Interviewer: Which surface does this minibinder cover on the tail-collar fiber protein from Brevibacillus? Here are the sequences.

Target, possibly a single domain of the protein: MAQITTLHARNSYAKALGGDGSFPRVVSLAFGDGGHDPSNVTKDKPIPATQTDLFRRVATLPVEGKSYPADGVVRFSVKLIRDKIPGNAFSEAAIVDDQGKALAIQTFGLKTISPNEEFYYDWEELI

Starting binder: MKIRIRTIMYAKNLDTGTYDISVLDVDEDGNPPEAYIIAKDEKEFQKIYDKIDKNYDPSFVDINI

A model of the two together, with the target as the first chain:
Amino acid sequence: MAQITTLHARNSYAKALGGDGSFPRVVSLAFGDGGHDPSNVTKDKPIPATQTDLFRRVATLPVEGKSYPADGVVRFSVKLIRDKIPGNAFSEAAIVDDQGKALAIQTFGLKTISPNEEFYYDWEELI
Amino acid sequence: MKIRIRTIMYAKNLDTGTYDISVLDVDEDGNPPEAYIIAKDEKEFQKIYDKIDKNYDPSFVDINI
């Protein structure tokens, strides 16, 4: 698995700490099918540190659940069903702010949603 | 500022009632265990999820499932 915190997020956090901006608010999760190695779908591929979005975004879903399960932790939750994910598969995800910009990106091996499955995705930021 | 991401993905099979669980936890050392677990029913799924949910030690996922 590979992951980055985007330059947009890092710059926004720095400005917020300095008193010259606010922390971005996460409103959605984005999913894509471009995060796996094309020669081996079970492997993630590297993410450039300057990447601004998913390799191939196919869906953006509003956050359905938000909680603070421990000190310094926020959890964002969505339910994934086949008709919400074009192609019924994904290998990358991002948390997206209210400006539509990715704050963090993960890549992983290709996950497929079968017709008889309900798929759940819990993204946690540990600060 | 260091931000660590943990992801819990799970899929319920509506035909069998089984759950596939993937836990992805990447620390700054780049040695994340990916644990893949199959729970036979909702009761077993809940026990596994509760253990993951209560524990934020990255190594816990490897040794307790």

Designer: It covers an exposed strand, roughly the target's Glu117 to Leu126, and a neighbouring patch that includes Gln106, Phe108 and Lys111. The binder's first strand pairs with that edge through backbone hydrogen bonds, while its second strand and first helix add contacts alongside. All structures and binding effects here come from computation, with no assay behind them.

Interviewer: With the starting binder as the baseline, is a design carrying R4A, I8R, N13L and L14V worse at binding?

Designer: Yes, it is predicted to be far worse. In the baseline, the binder's Arg4, Ile8 and Leu14 form backbone hydrogen bonds with the target's Leu126, Asp122 and Asn116, while binder Asn13 only grazes the surface. The variant cannot be placed reliably on the target, so its contacts are unknown, and no single change can be blamed.

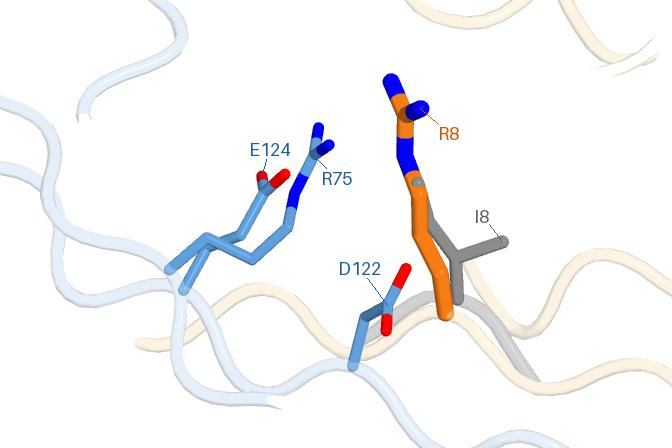
I8R is shown with the old side chain in gray, the new one in orange, and the target's Arg75, Asp122 and Glu124 in blue. Here and below, any dashes link polar atoms that lie close in one sampled model; some don't hold up in repeat predictions, and the text doesn't count them.

Interviewer: What does R4K do to complex formation?

Designer: It is predicted to leave it about unchanged, so the baseline stays. Like arginine, the binder's Lys4 rests against the target's Leu126 and pairs with its backbone. Both side chains have a long hydrocarbon stem that can lie against a leucine.

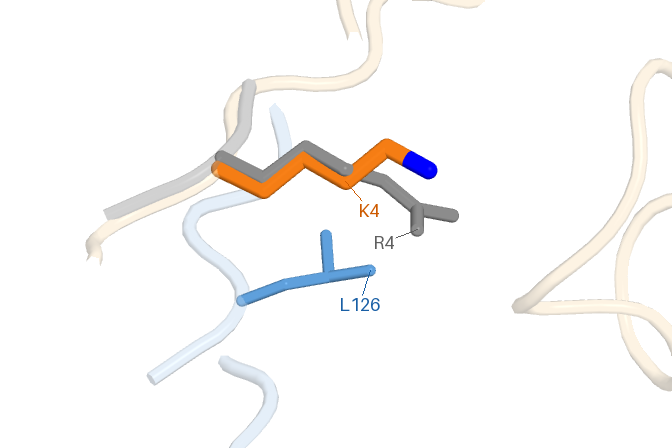
R4K is shown beside the target's Leu126.

Interviewer: Should K12R count as a gain in binding?

Designer: No, the prediction is neutral, and it is not kept. The binder's Arg12 retains the backbone hydrogen bond to the target's Glu118 and adds a salt bridge with it. Charge pairs exposed to water often contribute little, which may apply here.

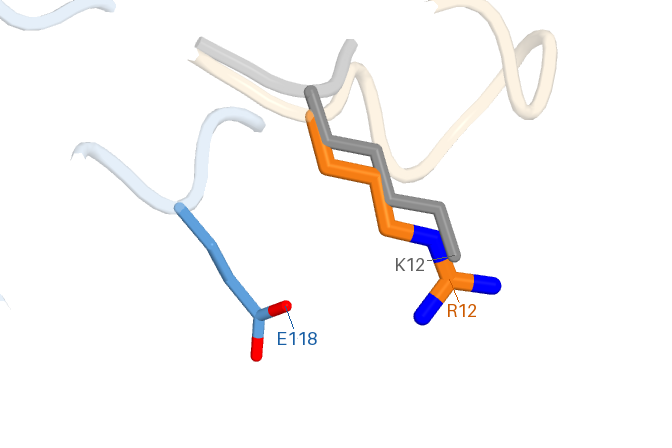
K12R is shown beside the target's Glu118.

Interviewer: Is M9E better, worse or the same as the baseline?

Designer: Worse, by the prediction. The binder's Met9 nestles among the target's Phe90, Phe108, Lys111, Phe119 and Tyr121. With glutamate, no dependable bound structure emerges. Burying a charge among aromatic rings probably costs more than the nearby lysine can repay.

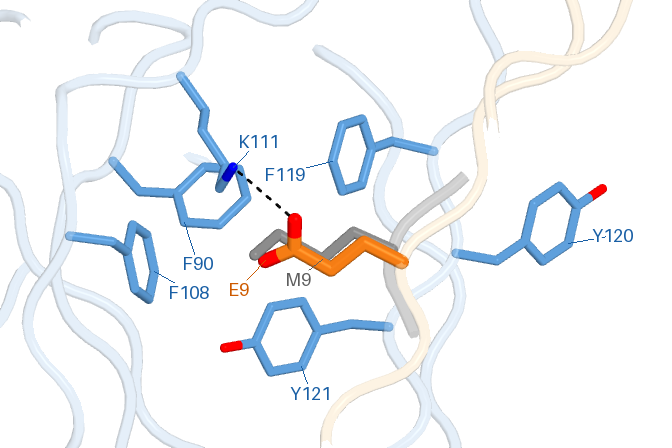
M9E is shown with the target's Phe90, Phe108, Lys111, Phe119, Tyr120 and Tyr121.

Interviewer: Were the binder to carry R4I, M9V, L14E and D53A, how would it fare?

Designer: Likely far worse, with no trustworthy bound arrangement predicted. Valine may be too short to replace the binder's Met9, and removing its Asp53 rules out a salt bridge to the target's Arg75. L14E also puts an acid where leucine lies against the target's acidic Glu118. These are plausible costs, but this design cannot separate them from each other or from R4I.

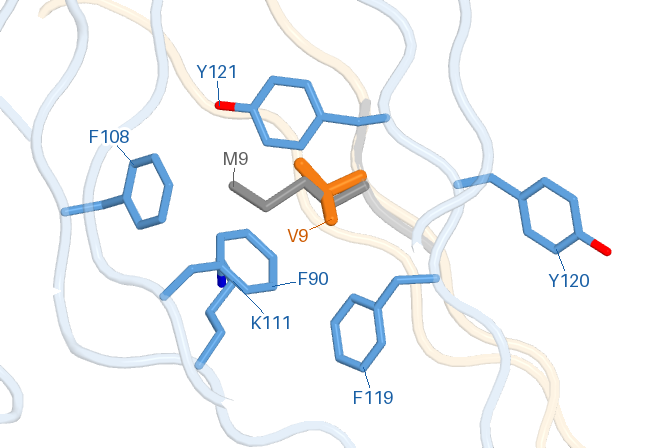
M9V is shown with the target's Phe90, Phe108, Lys111, Phe119, Tyr120 and Tyr121.

Interviewer: Is E34K worse at binding than the baseline?

Designer: No, it is predicted to be about equivalent, and it is not adopted. Glu34, on the binder's third strand, forms a salt bridge with the target's Lys111, whereas lysine finds no lasting partner. The binder's N-terminal end also loses its contacts with target Tyr13 and a backbone bond to target Leu126. These interactions appear dispensable.

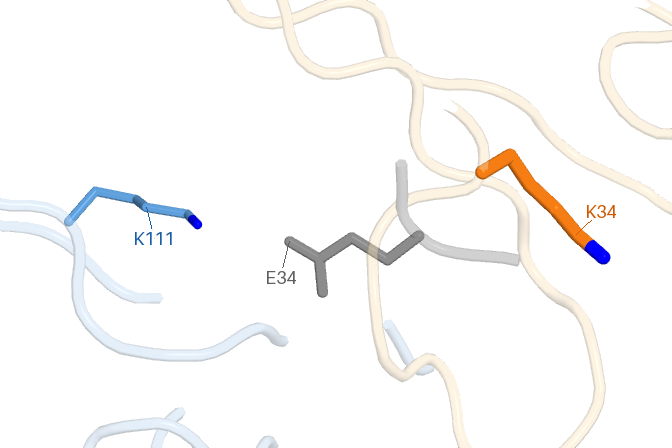
E34K is shown with the target's Lys111.

Interviewer: What is the forecast for complex formation with R4V?

Designer: It is predicted to be largely unaffected, so Arg4 stays in the binder. Valine gives up both the packing and the backbone bond with the target's Leu126, and nearby binder residues lose touch with target Tyr13 and Gln106. This end of the strand seems to carry little load.

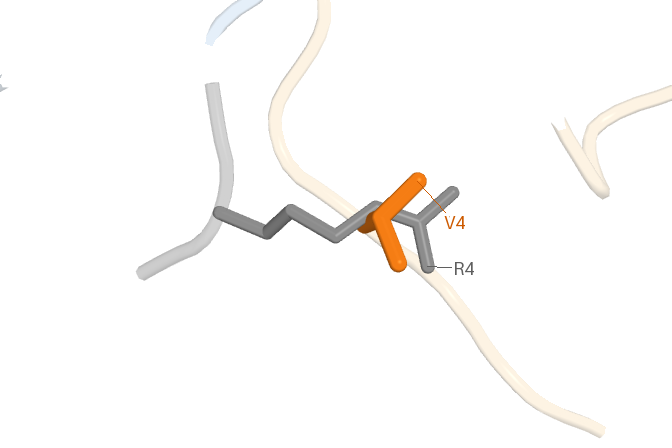
R4V is shown with the old binder laid onto the new pose and no target residue close enough to draw.

Interviewer: Is Y10E a gain-of-binding change?

Designer: No, a large loss is predicted. The binder's Tyr10, in the middle of the paired strand, lies against the target's Tyr120 and bonds to its backbone. The glutamate design has no reliable placement. Losing the ring probably matters, and repulsion from the target's Asp122 may add to the cost.

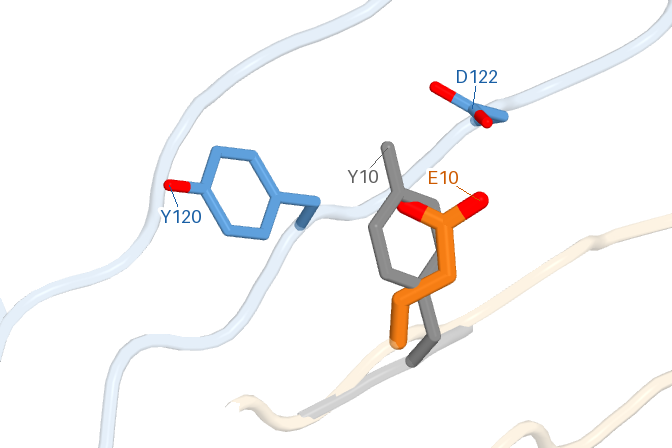
Y10E is shown with the target's Tyr120 and Asp122.

Interviewer: Does S22T come out better, worse or the same?

Designer: Better in the prediction, and it becomes the baseline. Ser22, on the binder's second strand, only brushes the target's Lys111, while threonine hydrogen-bonds to it. The binder's Glu34 trades its salt bridge with that lysine for a hydrogen bond to the backbone of target Met1. Threonine suits strands, and its branching may hold the hydroxyl in place.

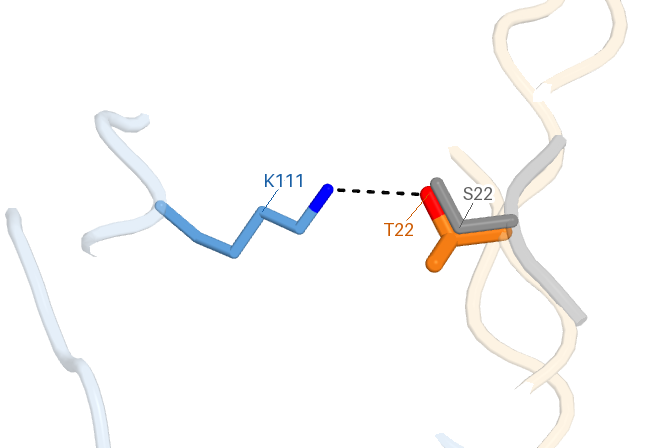
S22T is shown beside the target's Lys111.

Interviewer: How would this baseline fare with N64L?

Designer: Likely on par, so the change is set aside. Neither side chain, in the binder's second helix, keeps contact with the target in the models. Elsewhere, binder Ile3 meets target Ile127 and binder Glu34 nears the like-charged target Asp44, with no evident net effect.

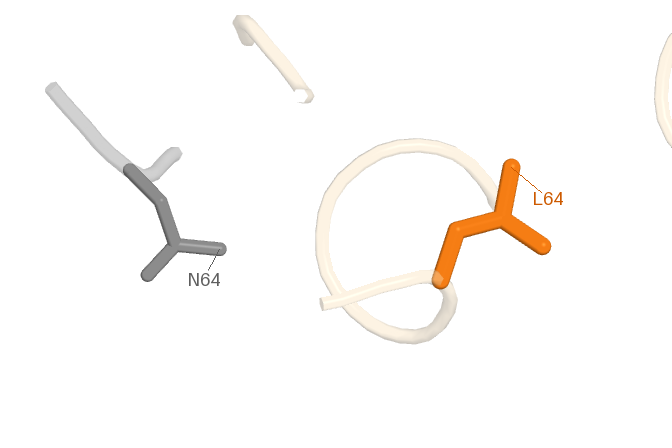
N64L is shown with the old binder overlaid on the new pose and no target residue within drawing range.

Interviewer: Is a design with L24S, Y56L, I63E and I65N worse at binding?

Designer: Yes, it is predicted to be worse. The binder's Leu24 touches the target's Met1 and Phe108, but serine reaches only Met1. The binder's loop residue Tyr56 lies against target Ala70, Val73, Glu124 and Leu126 and hydrogen-bonds to Glu124, and leucine keeps none of this. The bond from binder Thr22 to target Lys111 also goes. Binder positions 63 and 65 stay off the interface, though that does not clear them.

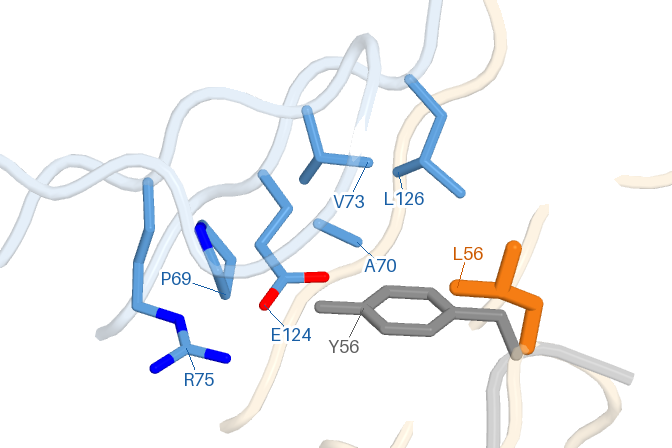
Y56L is shown with the target's Pro69, Ala70, Val73, Arg75, Glu124 and Leu126.

Interviewer: How does I65N alone affect complex formation?

Designer: Complex formation is predicted to be disfavoured, so the baseline stands. The binder's last residue has no persistent target contact in either form, so contacts do not explain this. It does caution against blaming the previous loss entirely on the interface changes.

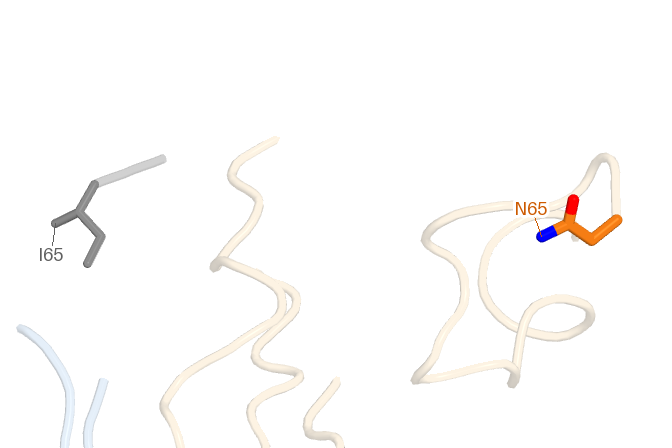
I65N is shown with the old binder laid onto the new pose and no target residue near enough to draw.

Interviewer: Should Y10R be considered a gain in binding?

Designer: No, predicted binding is far worse. The binder's Arg10 still touches the target's Tyr120 and bonds to its backbone, although binder Thr22 loses its bond to target Lys111. Since both a negative and a positive replacement fare badly, the likely common cause is the missing aromatic ring.

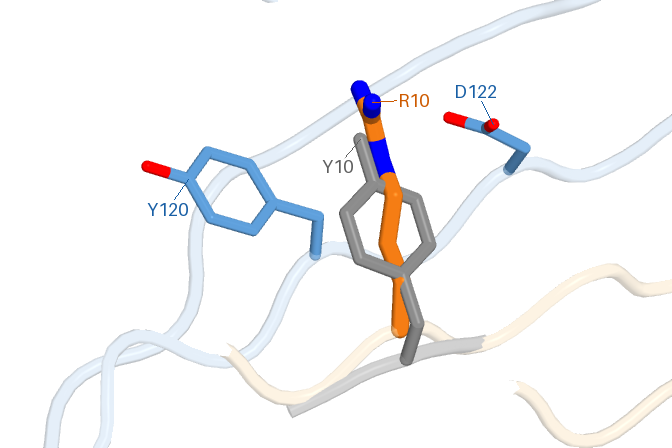
Y10R is shown with the target's Tyr120 and Asp122.

Interviewer: Is P33Y better, worse or the same for binding?

Designer: It is predicted to be better, and it joins S22T in the baseline. Pro33, on the binder's third strand, has no stable target contact, and tyrosine merely skims the target's Met1. Elsewhere, binder Ile5 gains a backbone hydrogen bond to target Gln3, and binder Leu24 replaces it against target Gln106. The benefit may be indirect: proline lacks a backbone NH and often fits strands poorly.

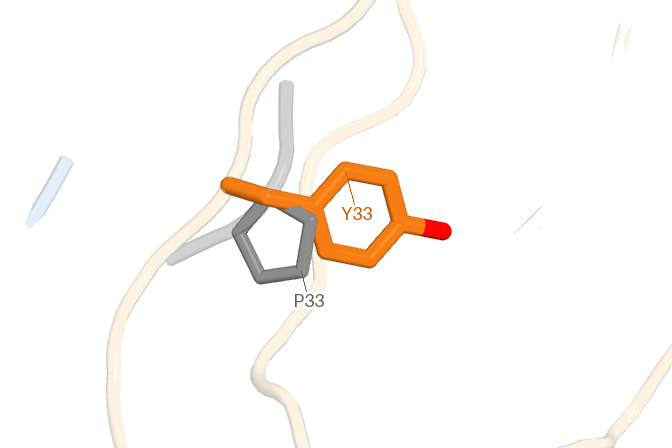
P33Y is shown with no target residue close enough to draw.

Interviewer: If the binder carried T7L, how would it compare?

Designer: It is expected to fare far worse. Thr7, on the binder's first strand, hydrogen-bonds to the target's Gln106 and sits against Tyr121. Leucine touches both and reaches target Phe108 too, but the hydrogen bond is gone and binder Leu24 loses contact with Gln106. The larger side chain probably crowds the site and leaves the glutamine without its polar partner.

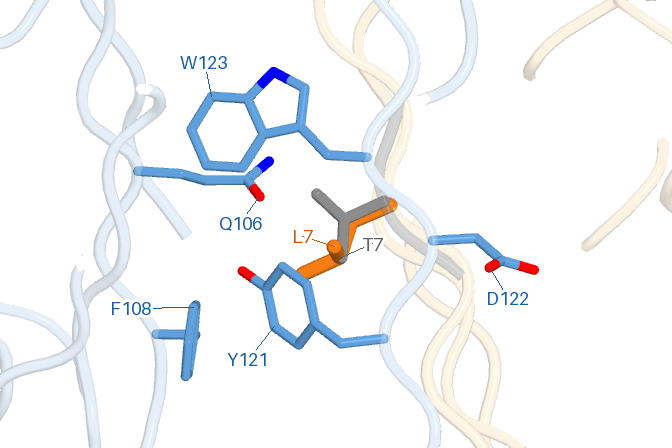
T7L is shown with the target's Gln106, Phe108, Tyr121, Asp122 and Trp123.

Interviewer: Is the combination of L24W, Y56T, N64L and I65N worse than the baseline?

Designer: No, it is predicted to be better, and all four changes carry forward. The binder's Trp24 keeps contact with the target's Met1 and Phe108 and exchanges Gln106 for Lys111. Binder Thr56 retains only target Leu126, losing tyrosine's hydrogen bonds to Arg75 and Glu124, while positions 64 and 65 remain off the interface.

Elsewhere, the binder's Met1, Ile8 and Tyr49 gain packing against the target's Phe23, Glu124 and Arg75, respectively. Its Met9 leaves target Phe108, and its Ile5 and Thr22 lose their hydrogen bonds. The broad tryptophan ring is a tempting explanation for the gain, but no design tests it alone.

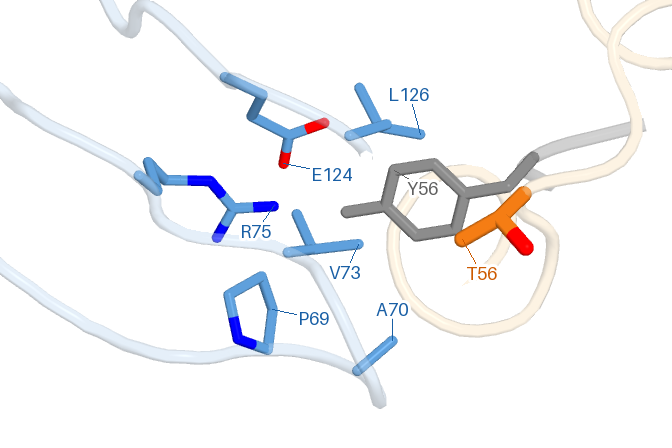
Y56T is shown with the target's Pro69, Ala70, Val73, Arg75, Glu124 and Leu126.

Interviewer: What is the prediction for complex formation with I63E?

Designer: It is predicted to be favoured, and the change is kept. Neither isoleucine nor glutamate, in the binder's second helix, holds a contact with the target, so the interface offers no explanation. Glutamate may simply suit a water-facing helical position.

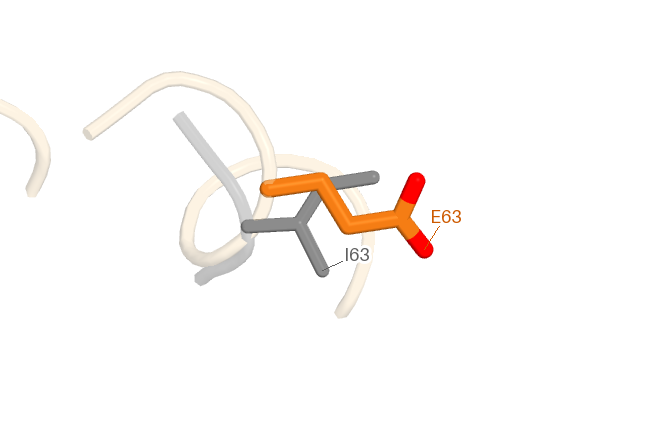
I63E is shown with no target residue near enough to draw.

Interviewer: Which design is best overall?

Designer: The one carrying S22T, L24W, P33Y, Y56T, I63E, N64L and I65N. It is predicted to bind far better than the start, and its interface is modelled with confidence.

Its sequence is: MKIRIRTIMYAKNLDTGTYDITVWDVDEDGNPYEAYIIAKDEKEFQKIYDKIDKNTDPSFVDELN

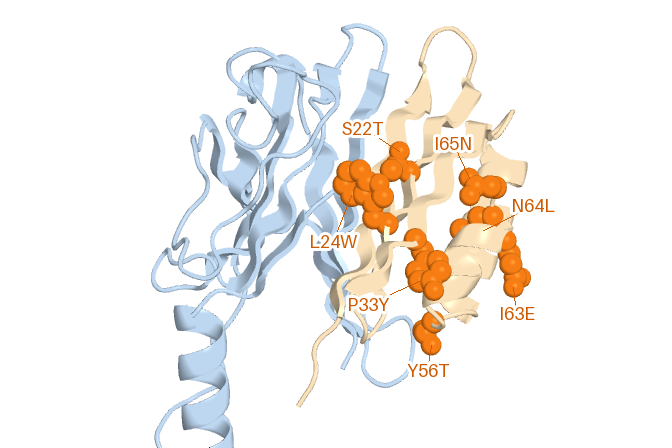
The whole final complex is shown with the target in pale blue, the binder in pale orange, and side chains that differ from the start as orange spheres.

Interviewer: What does this target want from a binder?

Designer: The predictions favour a strand paired along the target's Asn116 to Leu126, with well-matched central side chains. On the binder, that means a small hydrogen-bonding Thr7 for the target's Gln106, a flexible nonpolar Met9 for its Phe119 and Tyr121, and an aromatic Tyr10 for its Tyr120. They also favour threonine at binder position 22, tyrosine over proline at 33 and glutamate at 63, the last two with little or no target contact. A large ring at 24, against the target's Phe108 and Lys111, is supported only in combination.

Binder positions 4, 12 and 34 tolerate the single changes tried, and adding or removing a peripheral salt bridge makes little predicted difference. What the predictions advise against is an acid at binder position 9, either charge in place of the ring at 10, and a bulkier nonpolar residue at 7.